# A helical minibinder against a Bacteroidales sigma-70 factor

A tyrosine at the very end of the target chain marks one edge of this binding site, which runs across neighbouring helices and mixes aromatic and aliphatic side chains with charged ones. The target is a sigma-70 factor of DNA-directed RNA polymerase from Bacteroidales, or possibly one domain of it.

Target sequence: MDKVQFKDFFDSYFDAIRRFVYYRCADEEVASDITQDVFMRVWEKRDRLDVANLKSLLYKIANDMTISYFRKSAVRLDFAKHAILENHTASVHDDLQFEEFKNMYILTLQDMPPTQREVFLMSREEDLKYGEIAERLGLSVKAIEKRMSAALKLLKTRLY

Starting binder, 63 residues: MKTVSDFLADLIEIYRRYLKSGDAEKGLAELRSLMREFERAGFSEKDARKVEEAAAQVKKLIQ

Folding the sequences together gives this model.
């Protein structure tokens, strides 16, 4: 894969990979950093890559790097949860009830296991059907259903 | 007369009922009915944008 092909690939997939990572880490800067590292890995291995499987390889690399990040960054993740409370206080409106609901929703997403959160957000933010999520993650539809059920149960516990 | 805050509270309750029932079709129907009521109420453009944005967020959460 040459520089022109790589640039086209990067432009086509960067935002999709960043969203995928963001669903797991809930931090835009971390998501951008990890995504850049994903594409750097693709460039490093460009002469050995199977172009036919490149999309699925991207998501595999992104998943592996995100898991590695979480193992190294457990303390930072907890700190980021507390930092998001600032968005709640920055919205000074007479609609405090709805802003509190949104903040509880965001905090619940952050407490959610990353494997449940990514499935939930792919369904709700990208409007992906469970079969599409299963294909992207290399999992069975039943595994996606189980993760989605667990995510909704946590939301019910925290928001009901 | 229903206020913007009343409509926002109703949106929260639609989502809470969905979480309890698991019935996305009913939740989306309740949302559509609420937003038709909101449109008839004739709020300012600023207030309408606020409620419409909240409704879009709730709609994404119900599937």

Every structure and outcome here is a computed prediction, with no measured affinity behind it. The binder meets the target with its first and third helices and its C-terminal tail. Substitutions always refer to the binder, and each design is made from the running best and compared with it.

## The terminal tyrosine and the aromatic patch

The first design is R16->I + K20->E. Both original side chains lie against the target's Y160; R16 also hydrogen-bonds to the backbone of L159, and K20 to Y160. The design ranks far worse, and the binder cannot be placed reliably. Isoleucine cannot donate arginine's hydrogen bond and glutamate reverses a charge, but their effects cannot be separated.

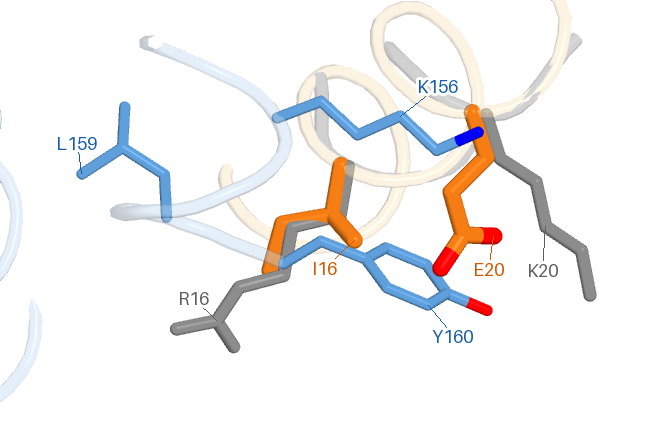
R16->I + K20->E laid onto the earlier pose near target K156, L159 and Y160, with old side chains gray, new ones orange and target residues blue. The close-ups each come from a single predicted structure, whose polar contacts are dashed; the text goes by what most predictions agree on, which may be fewer bonds.

In I12->L + A54->E, the isoleucine being replaced rests on the target's Q97, F98 and F101, and the alanine on F98. This scores far below the starting design and gives no trustworthy complex. A carboxylate pressed against a phenyl ring would be costly, though the change of shape at position 12 may matter too.

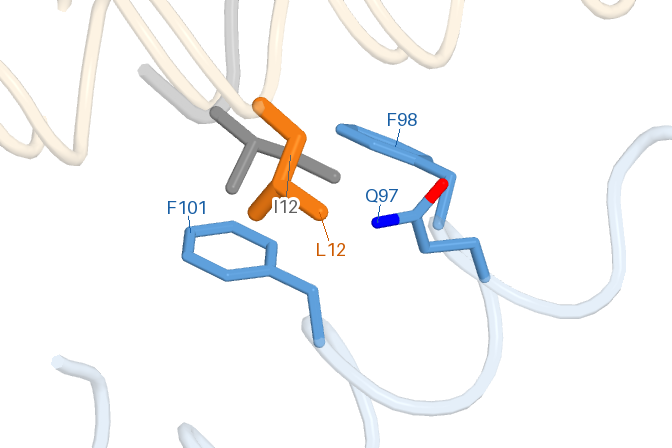
I12->L beside target Q97, F98 and F101.

V4->L + L19->M changes a valine with no consistent target contact and a leucine that touches the target's L155, K156 and L159. The predicted effect is strongly negative, and the binding pose becomes uncertain. Both substitutions keep hydrophobic character, so shape is a possible cause, but there are no reliable contacts to test that idea.

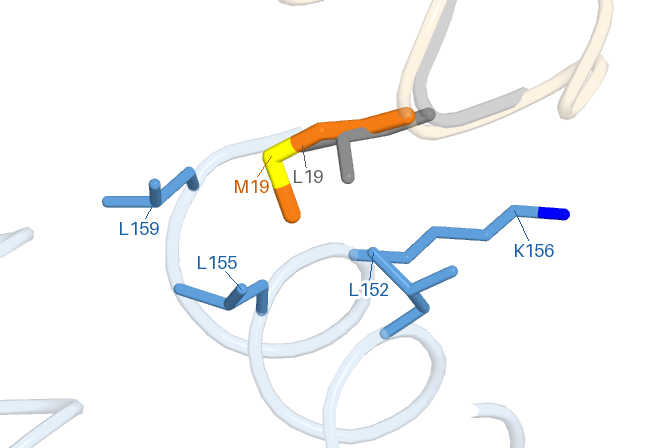
L19->M laid onto the earlier pose, with target L152, L155, K156 and L159.

V58->W + L61->V acts on the third helix. V58 has no lasting contact with the target, while L61 sits against its Y105 and F120 and makes a backbone hydrogen bond to R124. The design is predicted to bind far worse, with no dependable pose. Valine may fall short of the rings that leucine reaches, or tryptophan may crowd the binder's own helices.

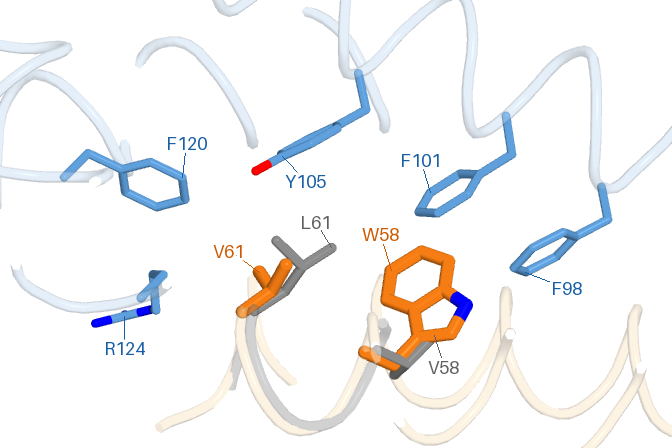
V58->W + L61->V laid onto the earlier pose, with target F98, F101, Y105, F120 and R124.

Q57->L replaces a glutamine that only grazes the target's F98 and K102. It ranks better and becomes the running best. L57 nestles among F98, F101, K102 and Y105, probably because a nonpolar side chain suits these rings and the lysine's hydrocarbon stem better than an amide does. Elsewhere, the binder's L19 trades L155 for Y160, and K60 gains packing and a backbone hydrogen bond with R124. Its R16 and Y18 give up their hydrogen bonds to L159 and R124, respectively.

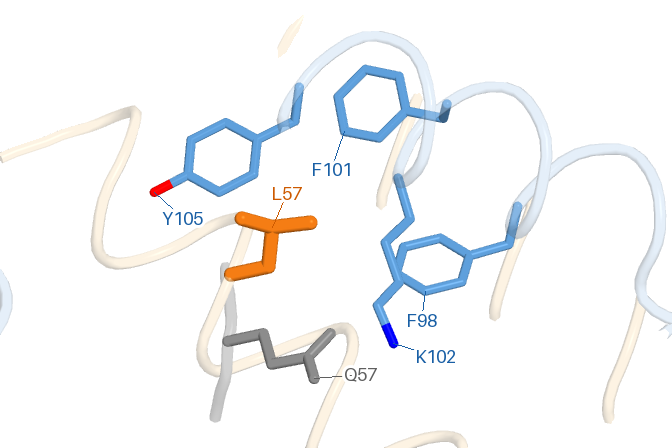
Q57->L among target F98, F101, K102 and Y105.

With L57 in place, I12->L + A54->W alters the isoleucine on the target's Q97, F98 and F101 and the alanine on F98. It scores far below the running best. W54 reaches F98 and F101, but L12 retains only F101. The binder's L57 loses F98, while L8 and K20 lose their packing with D95 and Y160. The indole may wedge its neighbours away, although I12->L, shared with the earlier A54->E design, could be responsible in both.

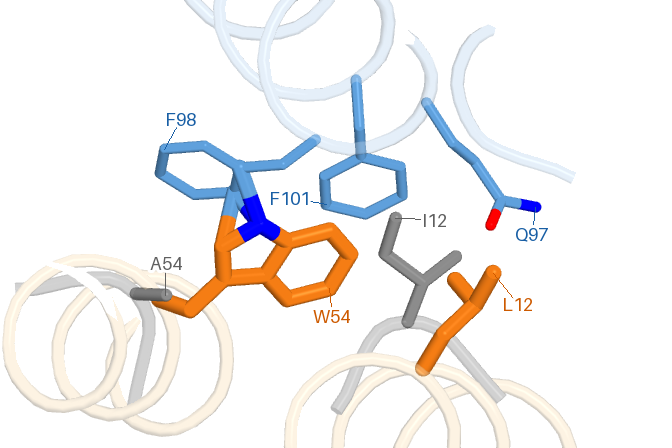
I12->L + A54->W with target Q97, F98 and F101.

K20->V + L57->V shortens the lysine lying along the target's Y160 and the leucine among F98, F101, K102 and Y105. The result ranks far worse, and no credible pose emerges. Valine has less reach and favors helices less than either original residue, so either position could be at fault.

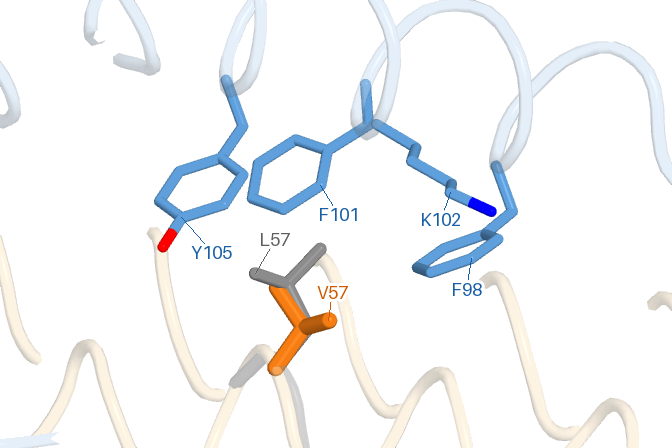
L57->V laid onto the earlier pose, with target F98, F101, K102 and Y105.

## Around R124 and the neighbouring hydrophobic surface

Q63->D changes the binder's last residue, which leans on the target's R124 and hydrogen-bonds to it through the backbone. The predicted effect is negative. D63 loses those contacts and sits near the target's D127, and the binder's L57 slips off F98. Repulsion between the carboxylates plausibly outweighs any attraction to the arginine.

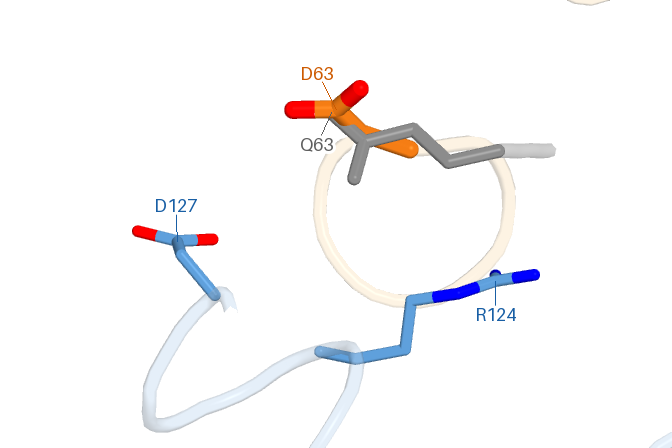
Q63->D near target R124 and D127.

L19->R + L61->Q replaces two leucines. In the running best, L19 touches the target's K156 and Y160, and L61 lies among F101, Y105, L155 and L159. This design is predicted to bind far worse, and its placement is unresolved. Glutamine would bring an amide onto a hydrophobic surface and arginine a positive charge beside K156; either could be unfavorable.

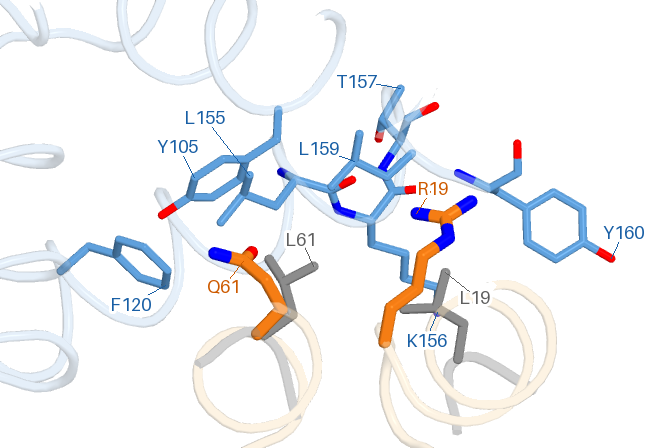
L19->R + L61->Q laid onto the earlier pose, with target Y105, F120, L155, K156, T157, L159 and Y160.

K50->A + Q63->R swaps a lysine that brushes the target's D95 and the glutamine resting on R124. It ranks worse. A50 makes no persistent contact, whereas R63 keeps the R124 contacts, forms a salt bridge with D127 and hydrogen-bonds to the backbone of S123. The binder's E53 also picks up H88. These gains may be offset by R63's like charge next to R124, or by removing a lysine near an acidic part of the target.

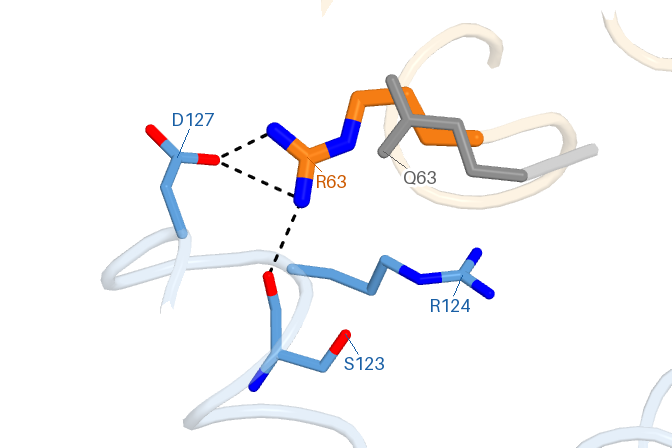
Q63->R with target S123, R124 and D127.

L57->M is a single substitution at the leucine touching the target's F98, F101, K102 and Y105. It scores below the running best. Methionine meets the same residues, so the contacts do not explain the drop. Its more flexible chain may simply cost more to hold still.

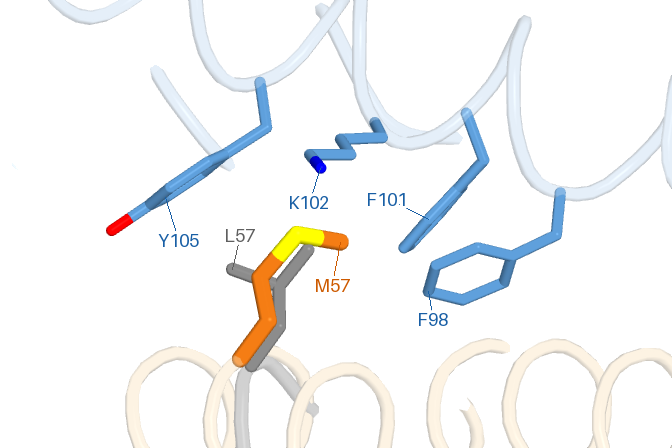
L57->M with target F98, F101, K102 and Y105.

## Along the first helix and across the aromatic patch

L8->N + K20->D changes residues near opposite ends of the first helix: L8 lies against the target's D95 and F98, and K20 against Y160. The predicted effect is positive, making this the running best. N8 hydrogen-bonds to D95 while staying on F98, and D20 both touches Y160 and hydrogen-bonds to it. Short polar side chains seem well matched to these edges of the site, though neither substitution can take the credit alone. Evidently an acid at position 20 can be accommodated, which shifts some suspicion in the first design toward R16->I.

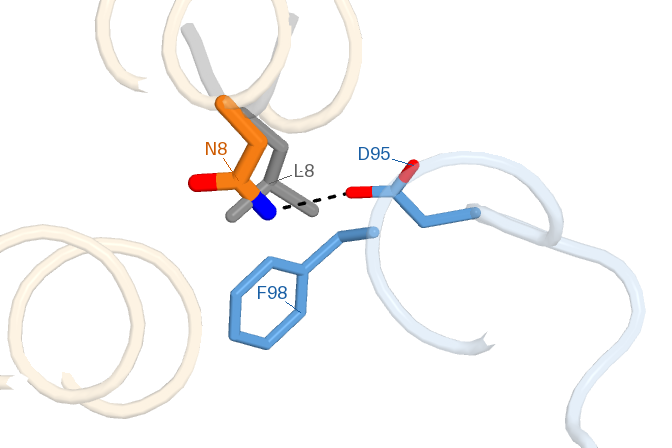
L8->N beside target D95 and F98.

S5->W + E53->P, made with N8 and D20 carried forward, replaces a serine now only skimming the target's D95 and a glutamate salt-bridged to K102. The design ranks far worse. W5 settles against D95 and Q97, but P53 has no stable target contact and the binder's Q63 loses its packing with R124. Besides removing the salt bridge, proline probably distorts the helix that presents L57 and L61.

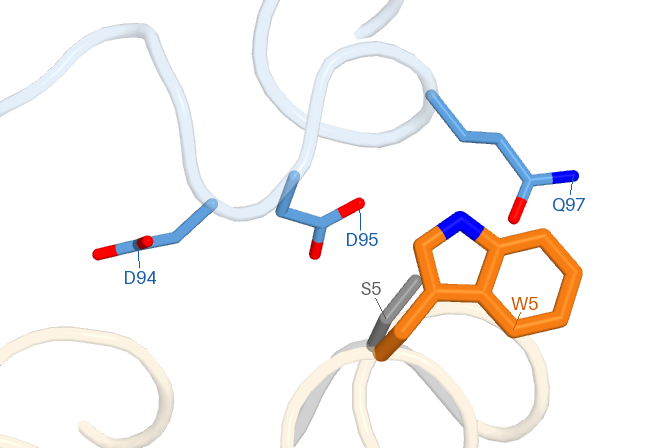
S5->W with target D94, D95 and Q97.

In Y15->F + K50->V, the tyrosine touches the target's F101 and L159, and the lysine now forms a salt bridge with D94. It scores far below the running best. F15 keeps the same partners, while V50 offers nothing in place of the bridge. The binder's N8 gains packing with D95 and R16 re-engages L159 and Y160, but L19 loses Y160, L57 loses F101 and K60 loses its backbone bond to R124. The missing charge pair is a plausible cause, although the tyrosine hydroxyl may also matter.

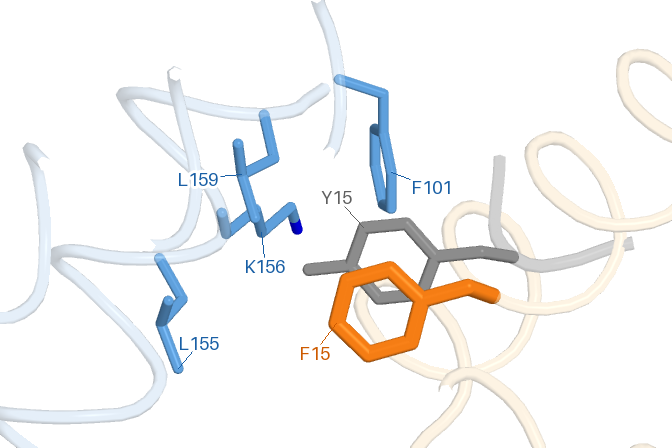
Y15->F with target F101, L155, K156 and L159.

S5->D + L61->H changes the serine at the fringe of the target's D95 and the leucine among F101, Y105, L155 and L159. The predicted effect is strongly negative. D5 puts a like charge beside D95. H61 hydrogen-bonds to Y105 and the interface shifts it toward F120 and R124, away from F101, L155 and L159. The binder's R16, Y18 and L19 recover some starting contacts, but the D20 hydrogen bond, the E53 salt bridge and L19's contact with Y160 disappear. Charge repulsion and poorer hydrophobic burial could both contribute.

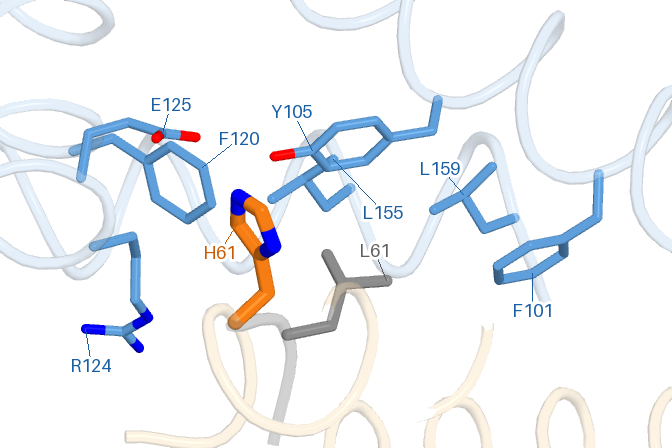
L61->H with target F101, Y105, F120, R124, E125, L155 and L159.

I12->A + L61->G trims the isoleucine on the target's Q97, F98 and F101 and removes the side chain touching F101, Y105, L155 and L159. This is predicted to bind far worse. A12 still meets both phenylalanines, but G61 has only a backbone hydrogen bond to R124. The binder's Y15 and R16 pick up contacts nearby, while L57 loses F101, L19 loses Y160 and the E53 salt bridge breaks. The hydrophobic centre is probably underfilled, and glycine may also loosen the helix.

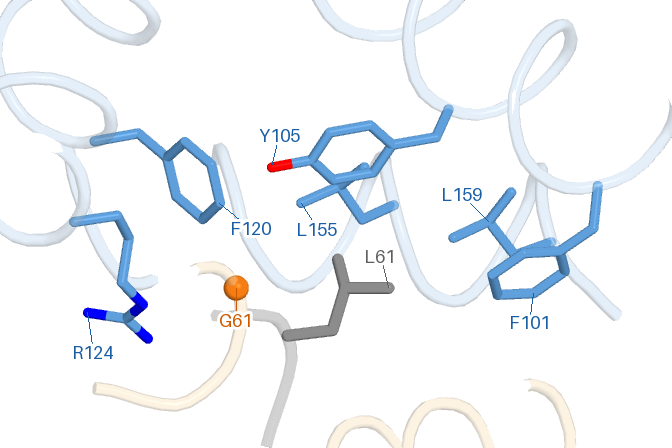
L61->G with target F101, Y105, F120, R124, L155 and L159.

S5->K + L19->V replaces the serine that just reaches the target's D95 and the leucine against K156 and Y160. It ranks better and takes over as the running best. K5 lies against D95, where its charge is complementary, though no salt bridge is seen. V19 keeps both of leucine's partners, and the binder's R16 and Y18 gain contact with Y160 and K156, respectively. The smaller valine may let this end of the helix settle closer, but the benefit belongs to the pair.

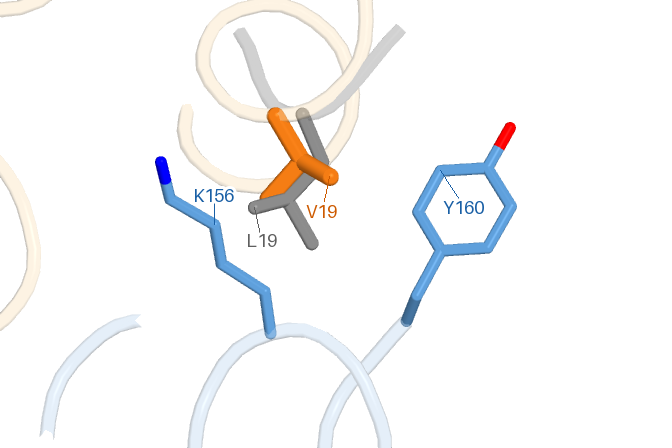
L19->V beside target K156 and Y160.

## What the target asks of a binder

That last design is the best overall, carrying S5->K + L8->N + L19->V + K20->D + Q57->L. It ranks far better than the start, and its interface is predicted with confidence.

Final binder: MKTVKDFNADLIEIYRRYVDSGDAEKGLAELRSLMREFERAGFSEKDARKVEEAAALVKKLIQ

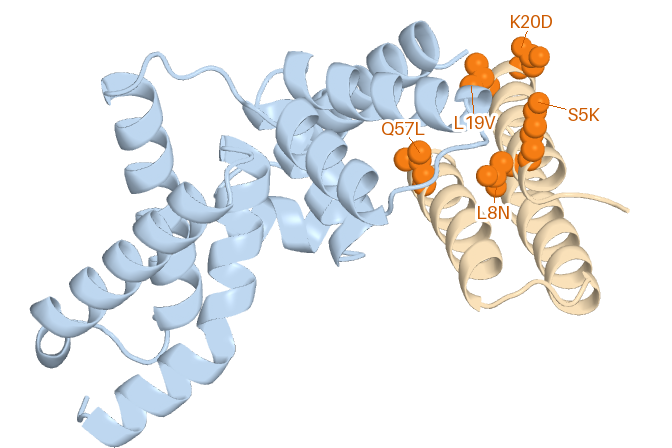
The final complex, with the target pale blue, the binder pale orange and side chains that differ from the start as orange spheres.

The predictions favor a well-fitted hydrophobic centre, with the binder's I12, Y15, A54, L57 and L61 covering the target's F98, F101 and Y105 and reaching L155 and L159. Position 57 has the cleanest evidence, since leucine outranks both glutamine and methionine in single substitutions. Every design that alters I12, A54 or L61 ranks far worse, though always with a second change, so the cautious choice is isoleucine at 12, a small side chain at 54 and leucine at 61.

Around the rim, the predictions favor mostly polar partners: lysine at 5 and a hydrogen-bonding asparagine at 8 for the target's D95, and R16, a compact V19 and a hydrogen-bonding D20 around Y160. The best design also keeps the binder's K50, and its E53 and K60 form salt bridges with the target's K102 and E125. At 63, between the target's R124 and D127, neutral glutamine is preferred to either charge tried, with clearer evidence against aspartate.

The likely things to avoid are acids beside the target's D95 or D127, polar or undersized side chains on the hydrophobic centre, and proline or glycine in the third helix. Added contacts alone do not ensure better predicted binding, particularly when they come at the expense of the fit around F98 and F101.